# Editing a minibinder against an ABC transporter ATP-binding protein

The target is a cobalamin/Fe3+-siderophore ABC transporter ATP-binding protein from Eubacteriales: MLLEVTRLTAGYRAPVVREASFTLAPGEMVALLGPNGCGKSTLLRGISGSGRVFSGSVTVCGADCLAMTARQRARKLALLPQRVGVLPGFTAREVIGMGRYAHSGLFGGPGPGDAARVEQAAKTFGVEQLLEKDCAALSEGQRQLIHLCRVAVQDAPVILLDEPNSALDFSNTHRLFAALRGWIAGGQRGALVVLHDPALALRWCDRVLLMQGGAIRGELTPGGGAGAAQAALAALYPGLRIWESPGGLVCTLDAPVPGAAEGLP

The starting design is a 73-residue minibinder: DEEEEEEFEEEIEEVAEDVYEKFKSKFEKLNRKEIKKQMNIIVEIMMGYPPISDELFERVFDRVMKKMEKKKK

This is the structural model for those sequences.
Amino acid sequence: MLLEVTRLTAGYRAPVVREASFTLAPGEMVALLGPNGCGKSTLLRGISGSGRVFSGSVTVCGADCLAMTARQRARKLALLPQRVGVLPGFTAREVIGMGRYAHSGLFGGPGPGDAARVEQAAKTFGVEQLLEKDCAALSEGQRQLIHLCRVAVQDAPVILLDEPNSALDFSNTHRLFAALRGWIAGGQRGALVVLHDPALALRWCDRVLLMQGGAIRGELTPGGGAGAAQAALAALYPGLRIWESPGGLVCTLDAPVPGAAEGLP
Amino acid sequence: DEEEEEEFEEEIEEVAEDVYEKFKSKFEKLNRKEIKKQMNIIVEIMMGYPPISDELFERVFDRVMKKMEKKKK
């Protein structure tokens, strides 16, 4: 197993995530779905060692992640947070290359092959034409892809992605997930991806974890068919209908039921 | 205890030296507030994107600024 999370209780000042347990296998893409504020980002922080862990364990490639230094963790876990700051005066190439700092240590300059790694990641995610541009001149979606490339060149086996498509349109979202699947398909990596859209989880992920009230309440496998997926998702998405199609599972939303609309911003 | 504090101090110095040596040319034309904003992003990247405590960040930042000031003179 690449990642084993066992009864993890985590938060900041008080527990937010309670008794979360799951695994991530090599080559696997796992979605994390749930309402806003249910603890999804807090779970990623607990796994990465940046939040407070009250109990439970996290192992990465058989090593206790919670006992690692930040440099040791960076060799095992890479996190793309939901928002990343802008670095004016840095080219996209420079920002992607920063993902190699986990490997360079105190005295390290660029290692052999780092330039090739940067170029390969840019090719994988379709942004090689942006490499020499200042990050301040890029769109938010372009910057999101640049930081995904940075995560990729970090070369960690466990990849944690917090809404990696939030600034991308429909077509670029699907291109992103196709590229991610190809990138992890070699079996040396696995990804846990926080998503809001159940259709993306059903289309692109091998498993879907269902989070509610700070806990993982269920799990589904999209390959199990429309009926099983609809049953599993009903509590999270009232009115959601799931259909078989030649292209996979398709989601529609019936008219809102009472109570479901009351939580709208 | 003394062993934990010594390891903590060594990590701070390592990160501060890495940041200074790699990015001093990017900081030369920036004021203190601008350097702090960029450093916040850079340090999170270098430590694998777990947020660091405000205290740890401030200690790293102060160490980098001391290195910047010594080189001006």
């Amino acid at each position: 197993m690449l990642l084993e999370v066992t009864r993890l209780t985590a938060g900041y000042r008080a527990p937010v995530v309670r008794e979360a347990s799951f695994t991530l296998a090599p080559g696997e893409m796992v979605a994390l779905l749930g309402p806003n504020g249910c603890g999804k980002s807090t779970l990623l922080r607990g796994i990465s060692g940046s939040g407070r862990v009250f109990s439970g364990s996290v192992t990465v490639c058989g090593a206790d992640c919670l006992a690692m230094t930040a440099r040791q963790r960076a060799r095992k876990l890479a996190l793309l947070p939901q928002r990343v700051g802008v670095l004016p005066g840095f080219t996209a190439r420079e920002v992607i290359g920063m993902g190699r700092y986990a490997h360079s240590g105190l005295f390290g300059g660029p290692g052999p092959g780092d330039a090739a790694r940067v170029e390969q990641a840019a090719k994988t995610f379709g942004v090689e034409q942006l490499l020499e541009k200042d990050c301040a001149a890029l769109s938010e979606g372009q910057r999101q892809l640049i930081h995904l490339c940075r995560v990729a060149v970090q070369d960690a086996p466990v990849i944690l992605l917090d809404e990696p498509n939030s600034a991308l349109d429909f077509s670029n979202t699907h291109r992103l997930f196709a590229a991610l699947r190809g990138w992890i398909a070699g079996g040396q990596r696995g990804a846990l991806v926080v998503l809001h859209d159940p259709a993306l989880a059903l289309r692109w992920c091998d498993r879907v974890l269902l989070m509610q009230g700070g806990a993982i309440r269920g799990e589904l496998t999209p390959g199990g068919g429309a009926g099983a997926a609809q049953a599993a998702l009903a509590a999270l998405y009232p009115g959601l209908r799931i259909w078989e199609s030649p292209g996979g599972l398709v989601c529609t939303l019936d008219a809102p039921v009472p109570g479901a609309a009351e939580g709208l911003p | 205890d003394e062993e934990e504090e010594e390891e903590f101090e060594e990590e701070i110095e390592e990160v501060a030296e890495d940041v200074y040596e790699k990015f001093k040319s990017k900081f030369e034309k920036l004021n203190r507030k601008e350097i702090k904003k960029q450093m916040n992003i850079i340090v999170e990247i270098m430590m694998g994107y777990p947020p660091i405590s405000d205290e740890l960040f401030e200690r790293v930042f102060d160490r980098v600024m001391k290195k910047m000031e010594k080189k001006k003179k």

The binder's first two helices meet a largely hydrophobic stretch of the target that includes L87, F90, M98, Y101 and L106, with charged E94, R71 and R150 nearby. The loop after the binder's second helix reaches the target's S50, L79 and P81.

Nothing here is measured: the structures are computed, and each effect on binding is a prediction based on the modelled interface. Every mutant is built on, and compared with, the best design so far.

## 1. Q38->F

Q38->F gives a predicted loss. On the binder's second helix, Q38 rests against the target's L87 and hydrogen bonds to the backbone of P88. Phenylalanine touches the target's L87, P88 and F90, but cannot make that bond. The binder's I42 also loses contact with the target's M98. Extra hydrophobic contact seems a poor trade for the polar anchor.

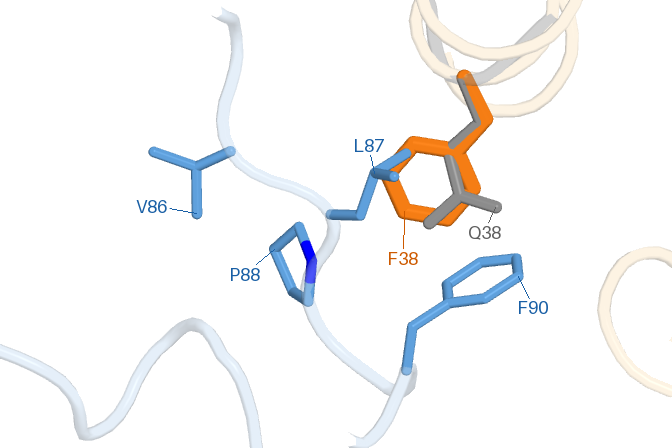
Q38->F beside the target's L87, P88 and F90, with the old side chain gray, the new one orange and target residues blue. Here and below, any dashes link polar atoms that lie close in one sampled model; some don't hold up in repeat predictions, and the text doesn't count them.

## 2. I42->Y

One turn along the same helix, I42->Y brings a predicted loss. Both side chains lie against the target's M98, and the binder's I45 even picks up the target's V84. The contacts don't explain the result, though a large ring may be awkward here.

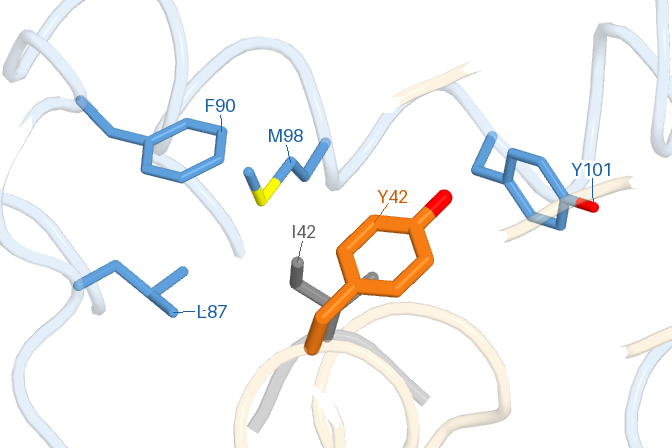
I42->Y with the target's L87, F90, M98 and Y101.

## 3. K26->T, M47->Y and P51->L

Together, K26->T, M47->Y and P51->L produce a large predicted loss. On the binder's first helix, K26 forms a salt bridge with the target's E94, hydrogen bonds to the backbone of G89 and lies along F90. Short, uncharged threonine keeps none of this.

The binder's Y47 only grazes the target's A70 and A74, where methionine sat against A70, and L51 trades the target's S50 for S48, R73 and A74. The binder shifts, and its Q38 hydrogen bond disappears. Losing the lysine is a plausible cause, but no edit is isolated.

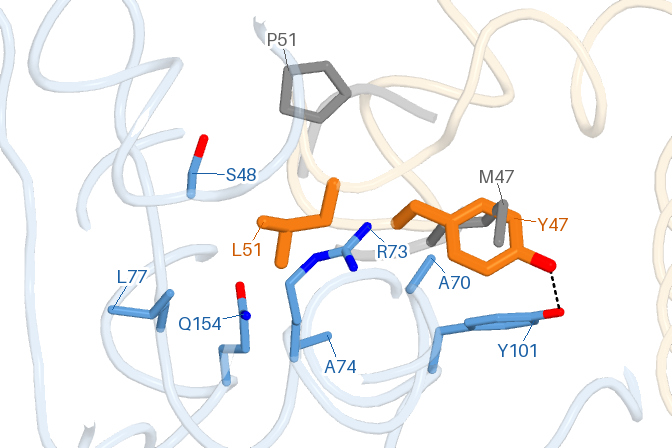
P51->L and M47->Y near the target's S48, A70, R73 and A74, with the old binder laid onto the new pose.

## 4. L56->F

With L56->F, predicted binding stays about level. Neither side chain at this position on the binder's third helix makes lasting contact with the target, so the ring has little to offer. The binder's Y49 slips off the target's L79 at no evident cost.

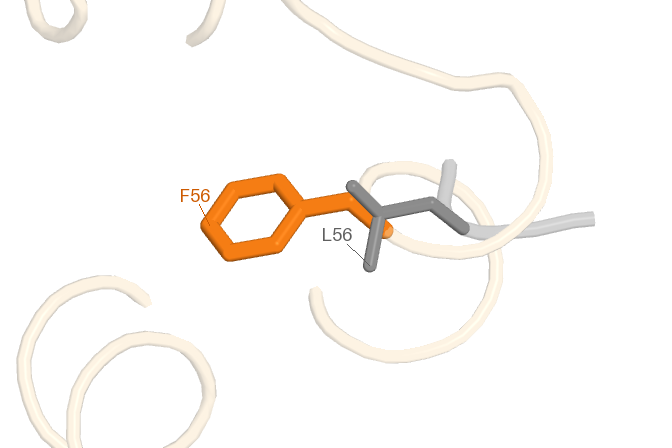
L56->F, with no target residue close enough to be drawn.

## 5. M46->L

M46->L makes little predicted difference. Near the end of the binder's second helix, methionine leans on the target's Y101. Leucine keeps that contact and adds the target's M98, while the binder's Y49 again leaves L79. Either hydrophobic side chain appears to suit this spot.

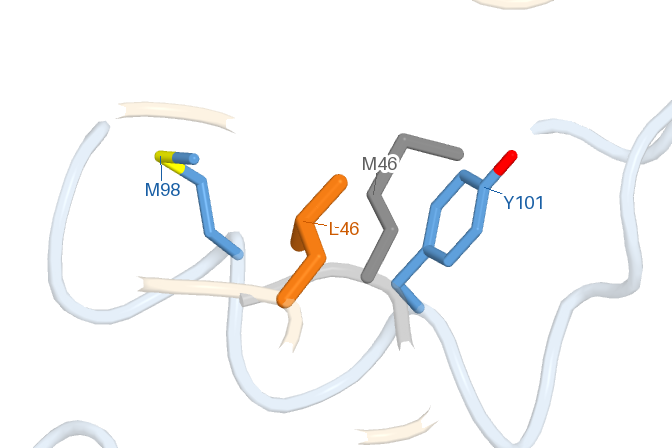
M46->L beside the target's M98 and Y101.

## 6. D18->I, I45->E and P51->I

The combination of D18->I, I45->E and P51->I is a predicted draw. The binder's I45 lies against the target's M98 and R150. Glutamate keeps M98, forms a salt bridge with R150 and hydrogen bonds to H147, suggesting that this partly polar spot can accommodate an acid.

Meanwhile, binder position 18 moves from the target's L106 to Y101, and position 51 lets go of S50. The effects could be small or could cancel.

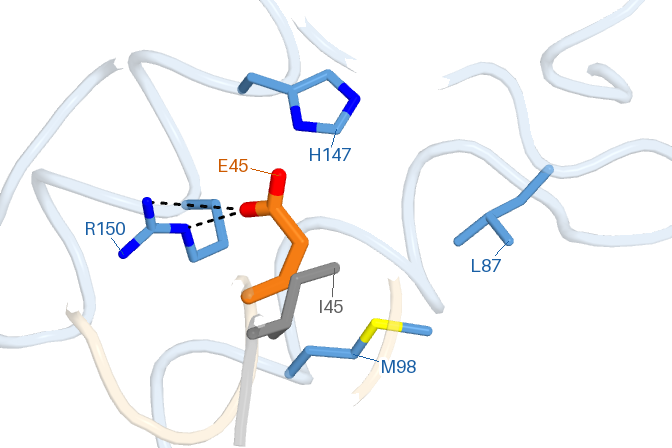
I45->E among the target's L87, M98, H147 and R150.

## 7. E17->D, K22->F and Y49->H

Predicted binding holds steady with E17->D, K22->F and Y49->H. On the binder's first helix, the shorter D17 no longer reaches the target's L106, while position 22 switches from Y101 to L106. In the binder's loop, histidine keeps the target's L79 but gives up tyrosine's contacts with P81 and R150. That hints that the tyrosine is dispensable, unless another edit compensates.

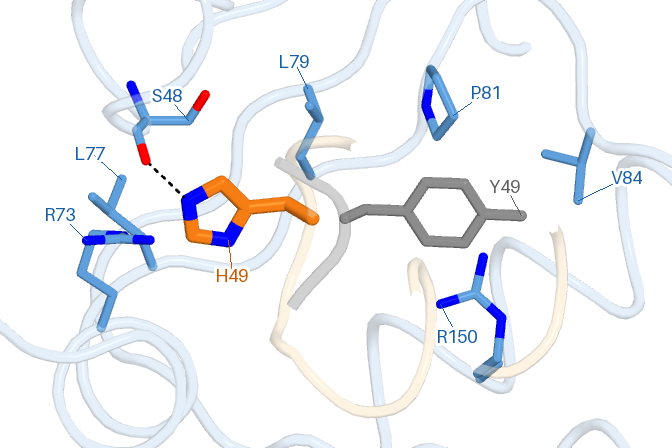
Y49->H near the target's L79, P81, V84 and R150.

## 8. E14->Y, D18->T and I41->V

No clear predicted change follows from E14->Y, D18->T and I41->V. The binder's E14 has a salt bridge with the target's R71 and touches L106, whereas tyrosine just skims S104, G105 and L106. The binder's T18 also drops L106, so these first-helix contacts may contribute little. On the second helix, valine preserves isoleucine's contacts with the target's G85 and L87.

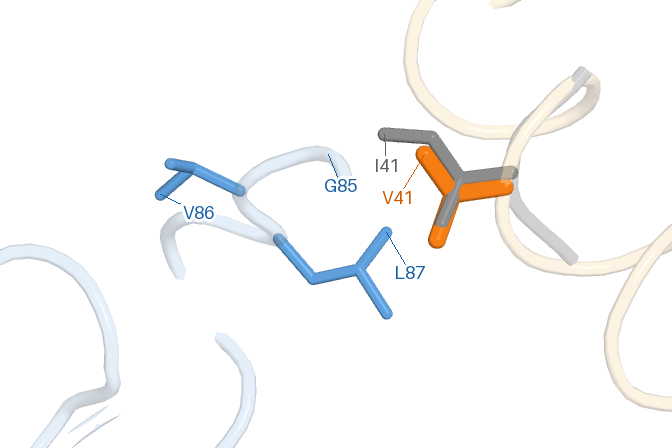
I41->V against the target's G85, V86 and L87.

## 9. D18->E

On its own, D18->E is predicted to be neutral. The longer acid leaves the target's L106, touches Y101 and forms a salt bridge with R71. The new charge pair brings no net benefit, perhaps because it must compete with water.

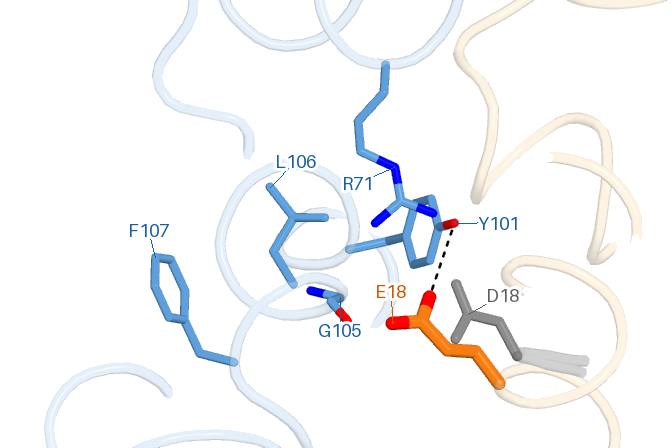
D18->E with the target's R71, Y101, L106 and F107.

## 10. P51->I

P51->I leaves predicted binding much as it was. In the binder's loop, proline rests on the target's S50, which isoleucine only brushes. Neither the rigid ring nor that close contact appears essential.

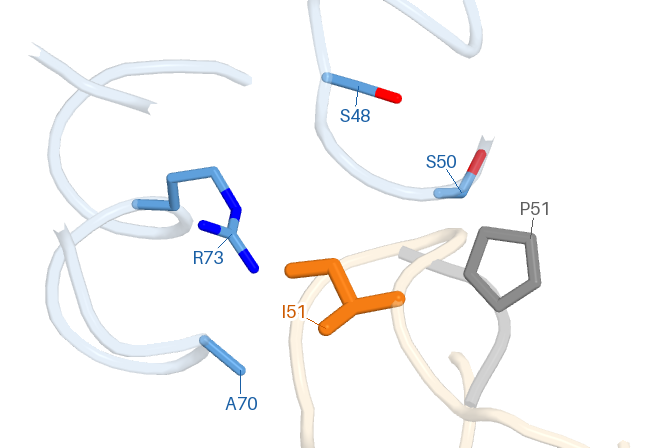
P51->I near the target's S48, S50, A70 and R73, with the old binder laid onto the new pose.

## 11. D18->E, K26->A and P51->D

A large predicted loss comes with D18->E, K26->A and P51->D. Alanine gives up all of the lysine's contacts with the target's G89, F90 and E94. The binder's E18 hardly reaches the target's Y101, and D51 touches G49 and S50. The binder shifts, and its P50 leaves the target's S50.

D18->E was harmless alone, and both this mutant and mutant 3 remove K26, so suspicion falls on losing the lysine. Both also replace P51, however, and tolerance of isoleucine there does not clear aspartate or leucine.

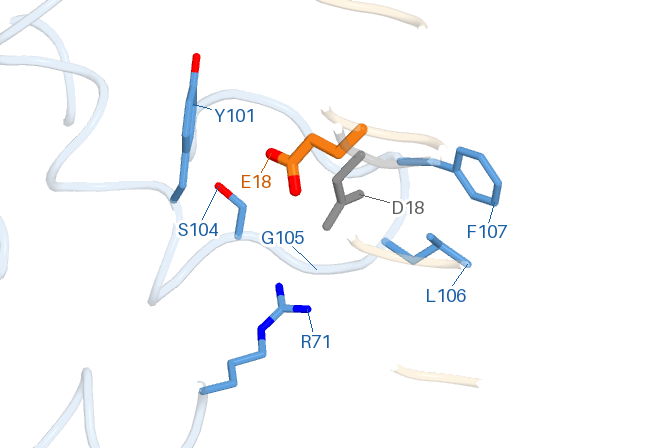
D18->E near the target's R71, Y101, L106 and F107.

## 12. P50->I

P50->I delivers a predicted gain. In the binder's loop, proline touches only the target's S50. Isoleucine reaches S48, A70, R73, A74 and L77, and its branched side chain probably fills this largely nonpolar nook better. Elsewhere, the binder's D18 picks up the target's F107, and I45 adds V95 and H147. The edit is carried forward, making this the best design so far.

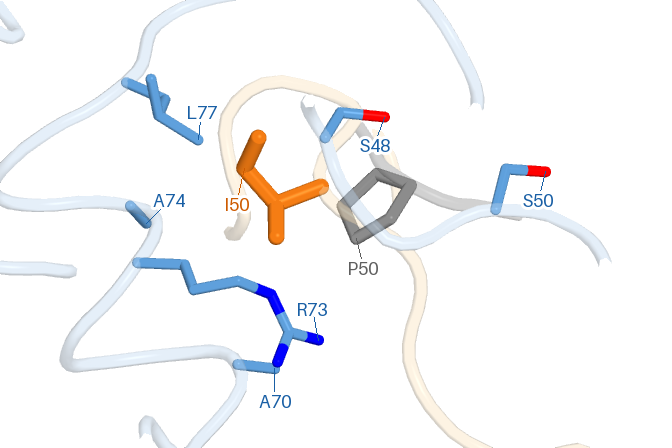
P50->I among the target's S48, S50, A70, R73, A74 and L77.

## 13. I42->V

Predicted binding barely moves with I42->V. In the best design so far, the binder's I42 nestles against the target's L87, F90 and M98, and valine keeps them all. Set beside the earlier loss with tyrosine, this suggests a preference for compact aliphatic side chains.

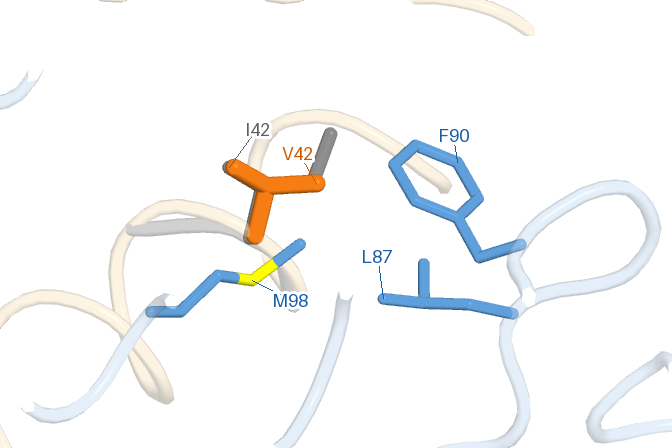
I42->V against the target's L87, F90 and M98.

## 14. G48->Y

The outcome of G48->Y is a predicted loss. In the best design so far, this loop glycine makes a backbone-to-backbone hydrogen bond with the target's L79. Tyrosine touches L79 but loses the bond, and the binder shifts. Its I42 leaves the target's F90 and its I45 leaves V95, although K22 and F23 gain Y101. Having no side chain probably lets glycine bring the backbones close together.

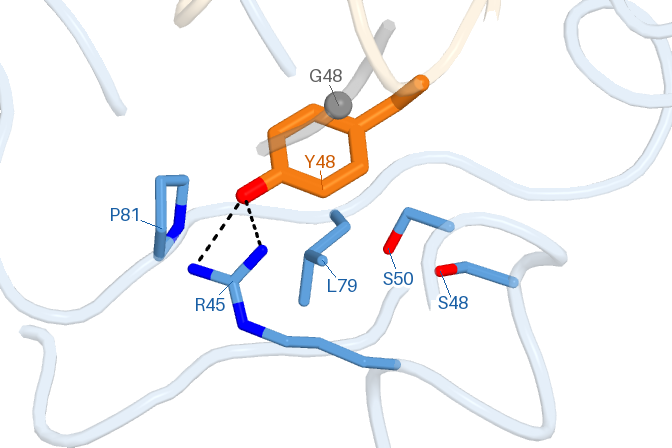
G48->Y near the target's S48, S50, L79 and P81, with the old binder laid onto the new pose.

## 15. E14->Q, F23->Y and Y49->G

E14->Q, F23->Y and Y49->G add up to a predicted gain. Binder position 14 exchanges a faint contact with the target's R71 for one with L106. Position 23 stays aromatic and keeps the target's F90 and M98, but leaves L106.

The binder's Y49 had touched the target's L79, P81, V84, H147 and R150 and hydrogen bonded to the backbone of G85. Glycine retains only glancing contact. However, the backbone of the binder's G48 now hydrogen bonds to the target's R150, I50 reaches L79, and D18 hydrogen bonds to Y101.

Removing the ring may let the loop settle better, but no single edit can take the credit. All three are carried forward in the new best design so far.

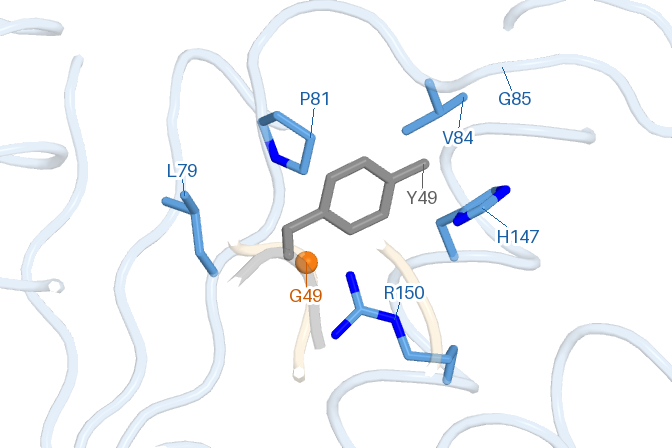
Y49->G near the target's L79, P81, G85, H147 and R150.

## 16. M47->L

For M47->L, the prediction is essentially unchanged. At the end of the binder's second helix, leucine keeps methionine's contact with the target's A70 and adds Y101. The binder's E11 also touches the target's A70 and hydrogen bonds to its backbone. These additions bring no clear advantage, so methionine stays.

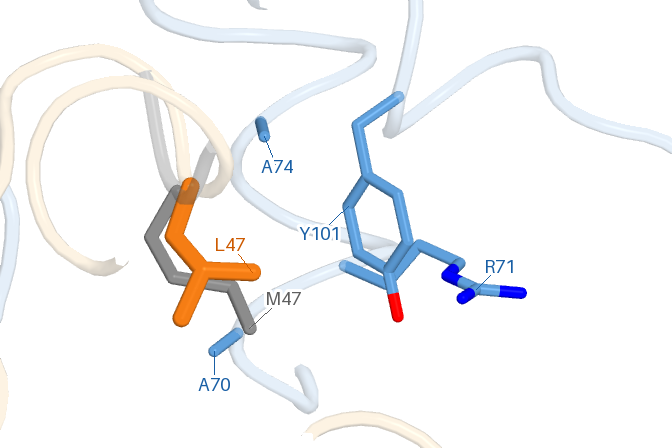
M47->L with the target's A70, R71, A74 and Y101.

## 17. E7->H, Y23->N and Q38->I

E7->H, Y23->N and Q38->I result in a predicted loss. Binder position 7 has no lasting target contact either way. Small, polar N23 gives up tyrosine's seat on the target's F90 and M98, only grazing F90 and Y101. The binder's I38 touches the target's L87 and F90 but, like phenylalanine earlier, cannot hydrogen bond to P88. The binder's D18 also loses the target's Y101. The edits at 23 and 38 are both plausible causes.

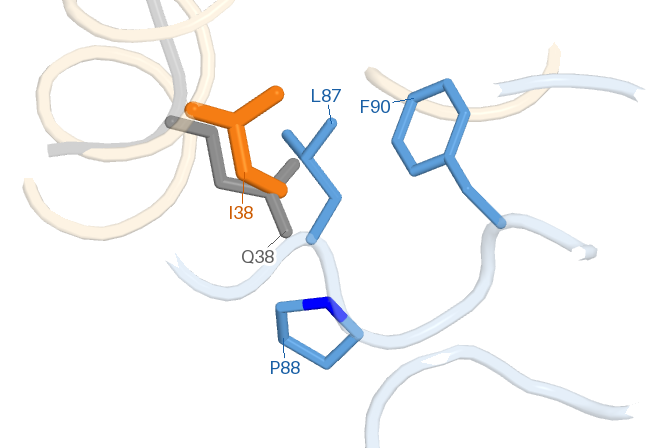
Q38->I beside the target's L87, P88 and F90.

## The final design

The best design overall is mutant 15, which carries E14->Q, F23->Y, Y49->G and P50->I. It shows a large predicted gain over the start, and its interface is modelled with confidence.

Its sequence is: DEEEEEEFEEEIEQVAEDVYEKYKSKFEKLNRKEIKKQMNIIVEIMMGGIPISDELFERVFDRVMKKMEKKKK

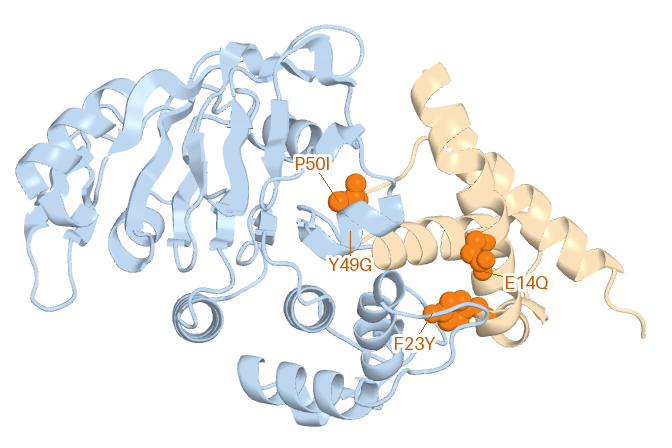
The whole final complex, with the target pale blue, the binder pale orange and the side chains that differ from the start as orange spheres.

## What this target wants

The predictions favor hydrophobic cover over the target's L87, F90, M98 and Y101. The binder provides it with an aromatic ring at 23, isoleucine or valine at 41 and 42, and methionine or leucine at 46. Isoleucine at 45 spans the target's M98, H147 and R150, though glutamate was tolerated there in combination.

They also favor polar anchors beside that patch: the binder's K26 for the target's E94 and G89 backbone, and Q38 for the P88 backbone. The case for the lysine rests on combined edits.

In the binder's loop, the predictions favor glycine at 48 for backbone hydrogen bonding, and isoleucine at 50 to fill the space by the target's S48, R73 and L79. Glycine at 49 belongs to the best combination but was never tested alone.

The changes to avoid, on these predictions, are bulky rings at binder positions 38, 42 and 48, and probably shortening K26 or removing the ring at 23. Extra contacts alone do not ensure a predicted gain, especially when they displace a hydrogen bond to the target's backbone.